The binder covers a surface of ribosomal RNA large subunit methyltransferase H from Acidobacteriota where helices and loops present leucines and aromatic side chains next to polar and charged groups. Every structure and effect described here is a prediction, and none draws on a binding measurement.

Target sequence: MARAFHVVWAGRHQRSTWDALCDGYRRRIARYAAIHDRPVKARGGGDVKSRRRAEGKALRAALPDPCFTIALDRRGTSLSSAALARRLDRLQTTWPHPIAFLIGSDVGLDPPLVEEARMVLSFGPLTLAHELARLTLYEQLYRSLSITRGINYHRPSL

Starting binder, a 93-residue minibinder: MSSSDFARLSEDQADSMISIFELAVEMGNKKAAAIILALIETFGGSEYDEVADEQKSVDFSDVDVDEIDFSDLGLSDEERRALEENLRRYSRQ

The two are predicted to dock like this:
């Protein structure tokens, strides 16, 4: 049985400039691993704290049970593509359940959700919009698979 | 990061964006390609200037910068304006 990746994200569900590109990488990943894109929609009050809490509840409800949770947060661990590929390969070897990535909206992930995550990951010091964070995650997942599976995608200088 | 300097893409972020740019071009998504190229040029270090110059062979003159919704990018007003300047420069051909 192949372990599935779940990308569980909060934000607007309108078709965006980035959706087709995310789909392109998702299809590439799907050749090698089950991958599920799970948008959640939550309405909080008008303030950031209320939105964050409502989104956190929706994100938690969408997680497979059990799973290995990886929160995307700018304050998380920053790994090279090679290190991320090795970490994901080890998880797929040793972890018997799905691996789920959590991506917050513009208000960020609810702190308890980040604290509960088994891993907190950062893709670098520049935190772009959450829609680009999802696209970057999909590219990095495919890049990680390309490294561990010997697919001709990873640039040789990396 | 100081308010006088933009945050820079890490080496891995820049490499990721170069690959995303190439996919956008392959798919014929000129709007996405232009935005990604502008991100690389605006927030990449000078070491990526040659990569950006190589990719300018793509014709962006049909990209309407005024129709782009920059709110999806989560940028400060200063960062957004710098990005827009690069995009307008690409579409003037």
């Amino acid at each position: 049985m192949a372990r599935a990746f779940h990308v569980v994200w909060a934000g607007r569900h309108q078709r965006s400039t980035w959706d087709a590109l995310c789909d392109g990488y998702r299809r590439r990943i799907a050749r090698y691993a089950a991958i599920h894109d799970r948008p959640v929609k939550a309405r909080g009050g008008g303030d950031v704290k209320s939105r964050r809490r409502a989104e956190g509840k929706a994100l938690r409800a969408a997680l497979p049970d059990p799973c290995f949770t990886i929160a995307l947060d700018r304050r998380g661990t920053s790994l090279s593509s090679a290190a991320l590929a090795r970490r994901l390969d080890r998880l797929q070897t040793t972890w018997p359940h799905p691996i789920a990535f959590l991506i917050g909206s513009d208000v960020g992930l609810d702190p308890p959700l980040v604290e509960e995550a088994r891993m907190v990951l950062s893709f670098g010091p520049l935190t772009l919009a959450h829609e680009l964070a999802r696209l970057t995650l999909y590219e990095q997942l495919y890049r990680s698979l390309s490294i561990t599976r010997g697919i001709n995608y990873h640039r040789p200088s990396l | 990061m100081s308010s006088s300097d933009f945050a820079r893409l890490s080496e891995d972020q820049a490499d990721s964006m170069i690959s995303i740019f190439e996919l956008a071009v392959e798919m014929g998504n000129k709007k996405a390609a232009a935005i990604i190229l502008a991100l690389i040029e605006t927030f990449g270090g000078s070491e990526y200037d040659e990569v950006a110059d190589e990719q300018k062979s793509v014709d962006f003159s049909d990209v309407d910068v005024d129709e782009i919704d920059f709110s999806d990018l989560g940028l400060s007003d200063e960062e957004r304006r710098a990005l827009e300047e690069n995009l307008r420069r690409y579409s003037r051909q």

The binder's first helix runs from the target's Ser81 past Glu139 and Arg143 to Tyr25 and Leu21. Its second helix meets target Trp18 and Leu126, and a later loop reaches target Ala129. All mutations are in the binder, and each candidate is made from and compared with the running best, initially the starting design.

The first candidate, with Q13K, S16N, L23D and L75M, is expected to be a weaker binder. Asp23 gives up leucine's packing on target Leu21 and Tyr25 for a hydrogen bond to Tyr25 and a salt bridge with Arg28. Asn16 trades target Glu139 for Ser81, Gln140 and Arg143, while Lys13 leaves Gly124 and bonds to the Leu79 backbone. The new polar contacts may not repay the lost hydrophobic packing.

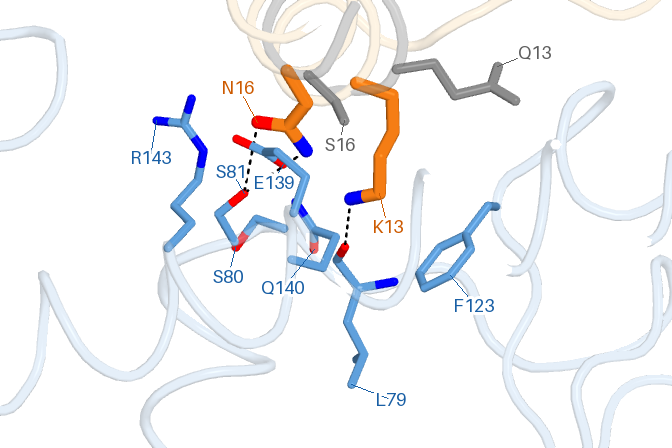
Q13K and S16N near target Leu79, Ser81, Phe123, Glu139, Gln140 and Arg143, with old side chains gray, new ones orange and target residues blue. Throughout, dashed lines are the polar contacts of just the one model drawn; the text goes by what most predictions agree on, which may be fewer bonds.

With D12V, I20K, L39S and F43K, predicted affinity decreases sharply. No reliable bound arrangement emerges, so only the old contacts offer clues. Ile20 packed on target Tyr25, Leu135 and Glu139, and Phe43 on Leu126. Lysine would bring a charge into both largely nonpolar sites, and valine cannot make Asp12's hydrogen bond to target Ser81.

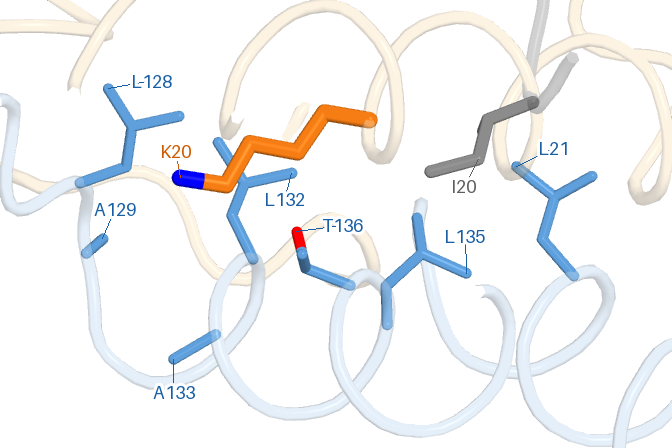
I20K, laid onto the earlier design's pose, near target Leu21, Leu132, Leu135 and Thr136.

Q13S, S19K, I20F and N29R together decrease predicted affinity. Phe20 keeps isoleucine's partners and adds target Thr136, but the short Ser13 loses the packing on Phe123 and Gly124. Lys19 bonds to the target's Tyr153 backbone in place of Tyr25 and Arg143, and its positive charge may sit poorly near that arginine.

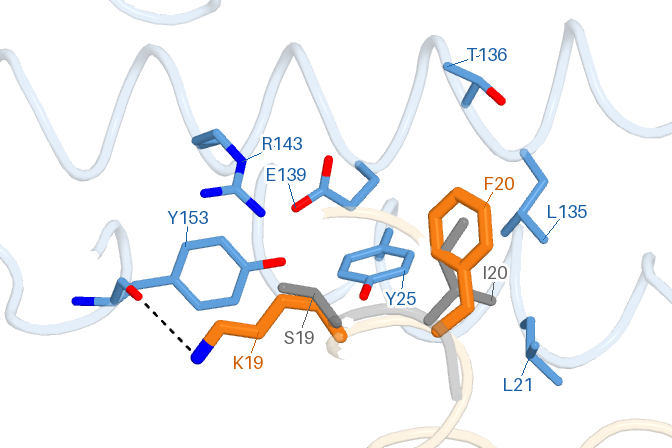
I20F and S19K with target Tyr25, Leu135, Thr136, Glu139, Arg143 and Tyr153.

The candidate carrying L9M, S16R, S19D and I20V is expected to be a much weaker binder. The smaller Val20 no longer reaches target Tyr25, and Arg16 exchanges the hydrogen bond to Glu139 for one to the Phe123 backbone. Asp19 forms salt bridges with target Arg143 and Arg155 but lies against the like-charged Glu139. Repulsion and thinner packing plausibly add up.

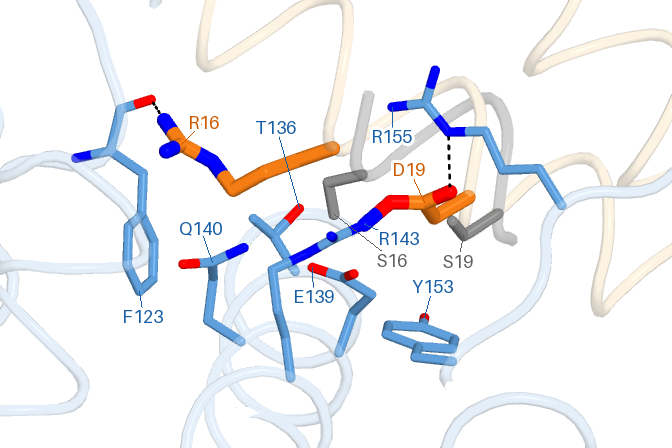
S19D and S16R with target Phe123, Glu139, Gln140, Arg143 and Arg155.

Predicted affinity also decreases with M1I, S16T, S19D and E26D. Asp19 again gains the target's arginines at the price of approaching Glu139, while Thr16 bonds to Glu139 and Gln140. The shorter Asp26 loses the salt bridge with target Arg28, and the binder's Leu73 loses its backbone bond to Ala129. Aspartate at position 19 is a recurring suspect, although it is never tested alone.

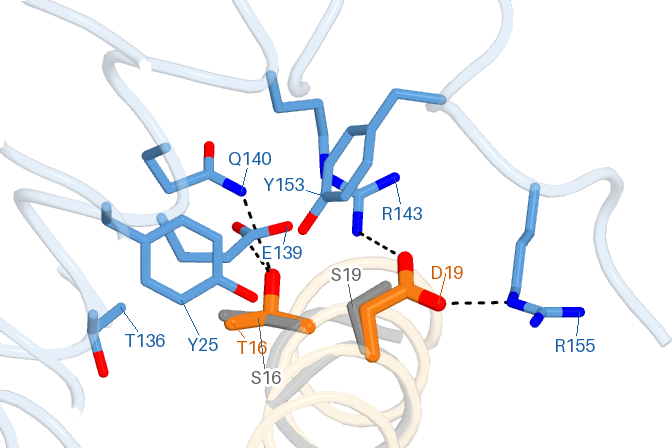
S19D and S16T with target Glu139, Gln140, Arg143, Tyr153 and Arg155.

E26N with L73A leaves predicted affinity about the same. Asn26 forfeits the salt bridge with target Arg28. Ala73 rests on target Ala129 but lacks leucine's backbone bond there and its packing on Trp18 and Leu132. These contacts appear dispensable, and the starting design remains the running best.

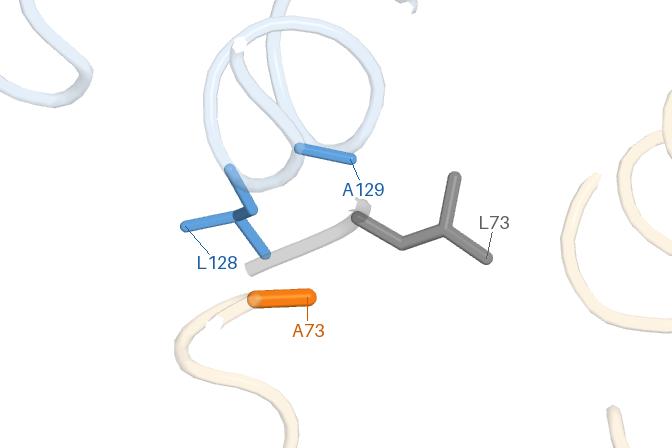
L73A beside target Leu128 and Ala129, with the old binder laid onto the new pose.

A candidate combining D15Q, A32R, F43Y and L73F is expected to bind about as strongly as the running best. Arg32 bonds to target Thr17 and lies along Trp18 and Leu21, and Tyr43 shifts from Leu126 to Pro125. Gln15 and Phe73 preserve the backbone bonds to target Arg143 and Ala129, respectively. The added contacts bring no evident net benefit, and the mutations are not kept.

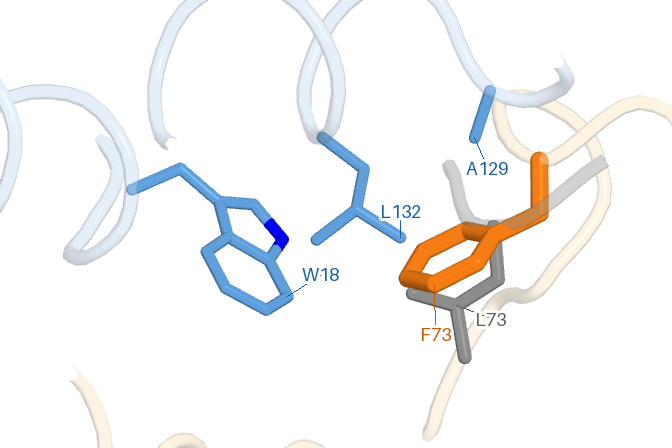
L73F with target Trp18, Ala129 and Leu132.

With D12N and D15N, predicted affinity increases. Asn12 keeps aspartate's contacts with target Ser80 and Ser81, bonds to the Leu79 backbone, and engages Gln140 through its own backbone. Asn15 retains the backbone bond to target Arg143, while the binder's Ser10 and Ser16 gain bonds to the Phe123 backbone and Gln140, respectively. An amide can donate hydrogen bonds where a carboxylate only accepts them, which may explain the richer network, though the two mutations cannot be separated. This candidate becomes the running best.

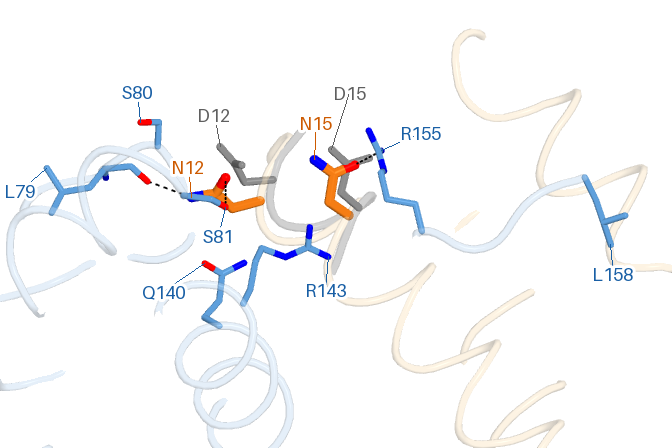
D12N and D15N with target Leu79, Ser80, Ser81, Gln140 and Arg143.

R8E, I36K, F43I and L73M give what is expected to be a far weaker binder. The complex cannot be modelled with confidence. Ile36 packed on target Trp18, where a charged lysine is probably ill suited, and Ile43 removes the aromatic ring that met Leu126. Met73 is a less likely cause, since that position has accepted both alanine and phenylalanine.

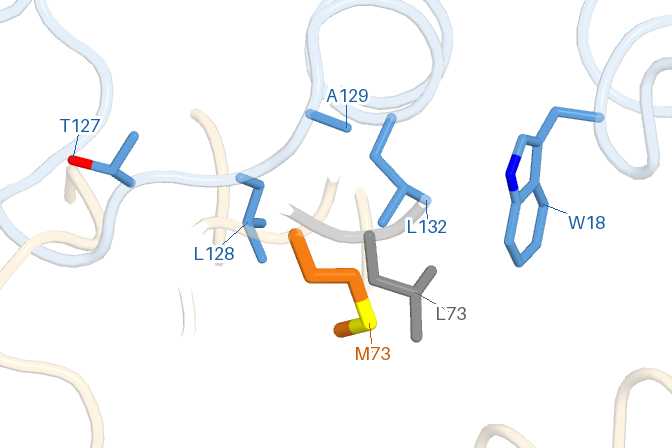
L73M, laid onto the earlier design's pose, near target Trp18, Leu128, Ala129 and Leu132.

Predicted affinity decreases steeply with A7Y, S10M, A24L and L39M. Met10 packs on target Gly124 and Pro125 but loses serine's bond to the Phe123 backbone. Leu24 still meets target Leu21, yet the binder's Ser19 and Ile20 lose contacts with Tyr25. The extra bulk may nudge the first helix out of place, although the contacts do not fully explain so large a drop.

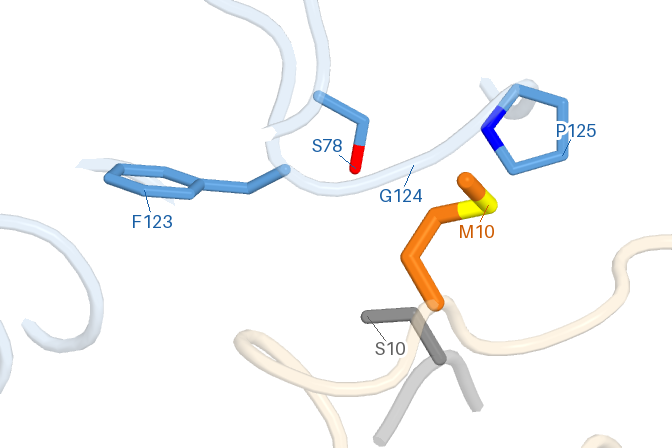
S10M with target Ser78, Phe123, Gly124 and Pro125.

The pair N12Y and S16L is expected to make a weaker binder. Tyr12 packs on target Phe123 and bonds to Gln140, but abandons Leu79, Ser80 and Ser81. Leu16 packs on target Thr136, Glu139 and Gln140 without serine's hydrogen bonds, and the binder's Ala7 and Leu9 leave Leu126. This polar patch seems to prefer compact hydrogen-bonding side chains to bulk.

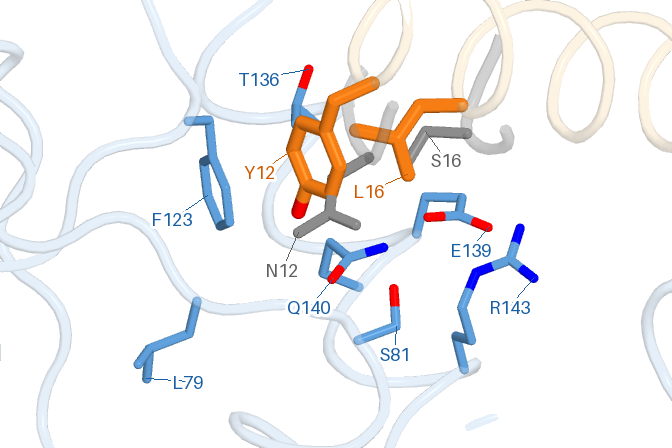
N12Y and S16L with target Leu79, Ser81, Phe123, Thr136, Glu139 and Gln140.

The combination of K31E, E54K, Q55Y and D72E is expected to be a stronger binder. Glu31 forms a hydrogen bond to target Thr17, which lysine only grazed. The longer Glu72 packs on target His13, despite nearing the like-charged Glu131. Lys54 and Tyr55 make no lasting contact with the target. The glutamates offer the most visible explanation, but none of the mutations is isolated, and all four pass into the new running best.

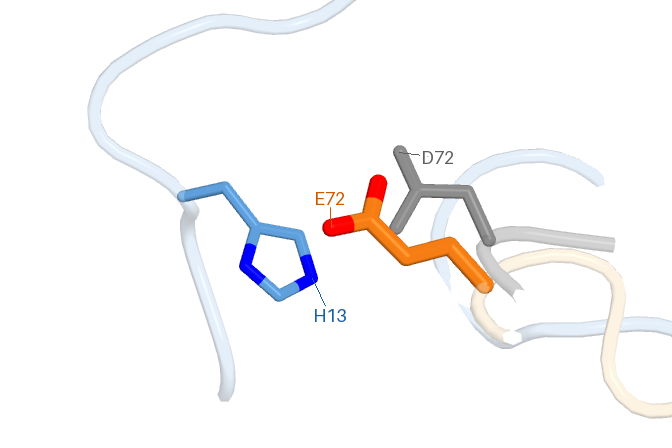
D72E beside target His13.

L9K, L39I, E47R and L73F decrease predicted affinity. Lys9 moves from target Leu126 to Pro125, and the binder's Ala7 also loses Leu126. Phe73 keeps the backbone bond to target Ala129 and adds packing, while Ile39 and Arg47 contribute little contact. Uncovering the hydrophobic Leu126 is a plausible cost.

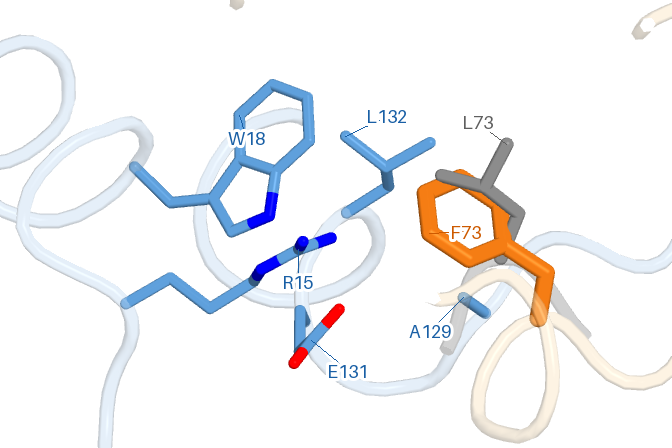
L73F with target Trp18, Ala129, Glu131 and Leu132.

Predicted affinity is essentially unchanged by A7P and E72S. Pro7 keeps alanine's contact with target Leu126 and adds Pro125. Ser72 gives up the packing on target His13 but also removes the charge near Glu131, effects that may cancel. Neither mutation is carried forward.

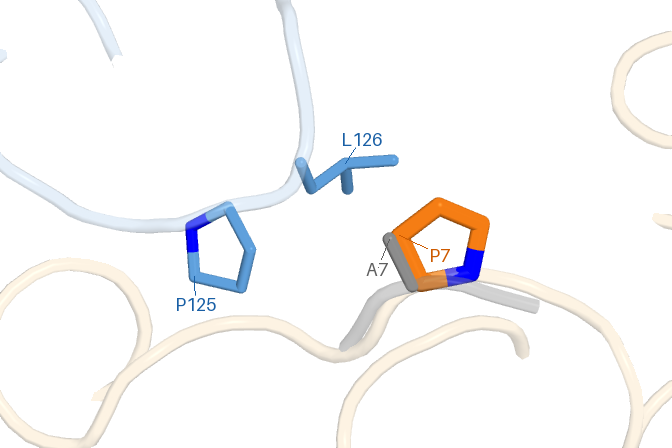
A7P with target Pro125 and Leu126.

D66S with E72S likewise makes no appreciable difference to predicted affinity, and the running best stands. Position 66 has no steady contact before or after, and Ser72 again leaves target His13. This suggests that Glu72 is not what sustains the earlier gain.

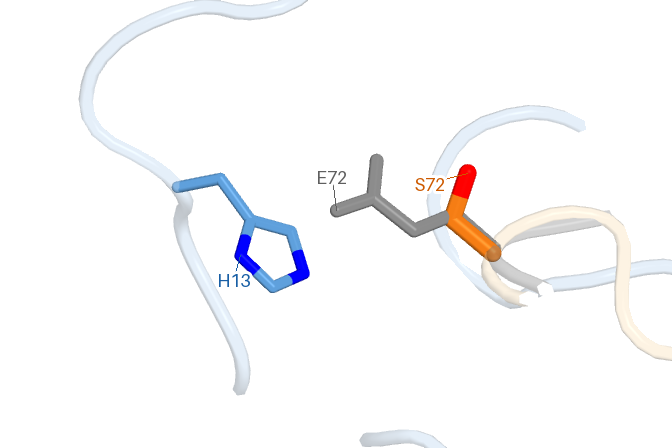
E72S beside target His13.

With Q13W and S19T, the candidate is expected to be a weaker binder. Trp13 packs widely on target Phe123, Leu128, Leu132, Ala133 and Thr136, and swaps glutamine's bond to the Leu126 backbone for one to the Phe123 backbone. Thr19 keeps target Arg143 and bonds to Glu139 and Tyr153, but loses Tyr25, while the binder's Asn12 loses its bond to Ser81. The larger side chains may disturb the surrounding network, though the contacts alone give no clear account.

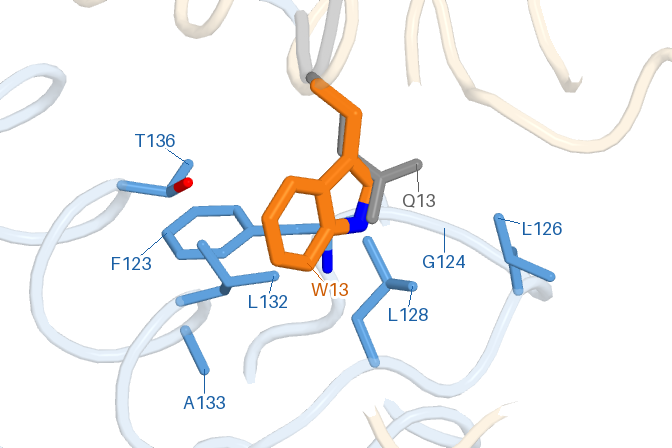
Q13W with target Phe123, Leu126, Leu128, Leu132, Ala133 and Thr136.

The best design overall carries D12N, D15N, K31E, E54K, Q55Y and D72E. It is expected to be a stronger binder than the starting design, and its interface is modelled with confidence.

Final sequence: MSSSDFARLSENQANSMISIFELAVEMGNKEAAAIILALIETFGGSEYDEVADKYKSVDFSDVDVDEIDFSELGLSDEERRALEENLRRYSRQ

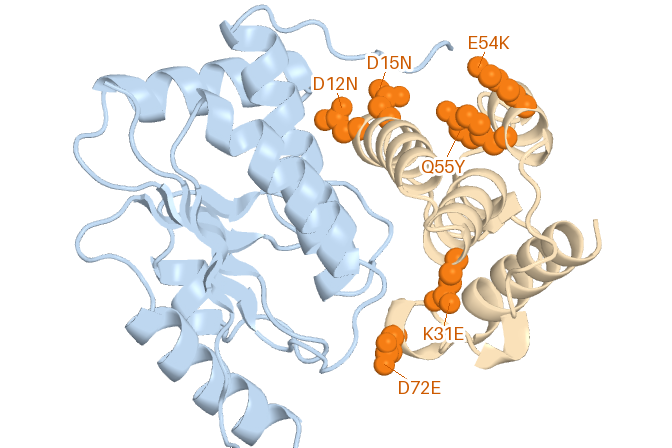
The whole final complex, with the target pale blue, the binder pale orange and side chains that differ from the start as orange spheres.

Against this target, the predictions favor a first helix that is polar at one end and hydrophobic further along. They favor asparagine at binder positions 12 and 15, glutamine at 13 and serine at 10, 16 and 19, bonding to target Ser81, Glu139, Gln140, Arg143 and nearby backbone. Binder Ile20 and Leu23 supply nonpolar cover for target Leu21, Tyr25 and Leu135, Ile35 and Ile36 for Trp18, and Leu9 and an aromatic residue at 43 for Leu126. Binder Glu31 offers a hydrogen bond to target Thr17, while positions 26, 72 and 73 appear tolerant. Because mutations come in groups, these preferences are inferences. The predictions disfavor charges at the hydrophobic positions, aspartate at 19 beside target Glu139, and larger side chains in place of the interface serines, even when they add contacts.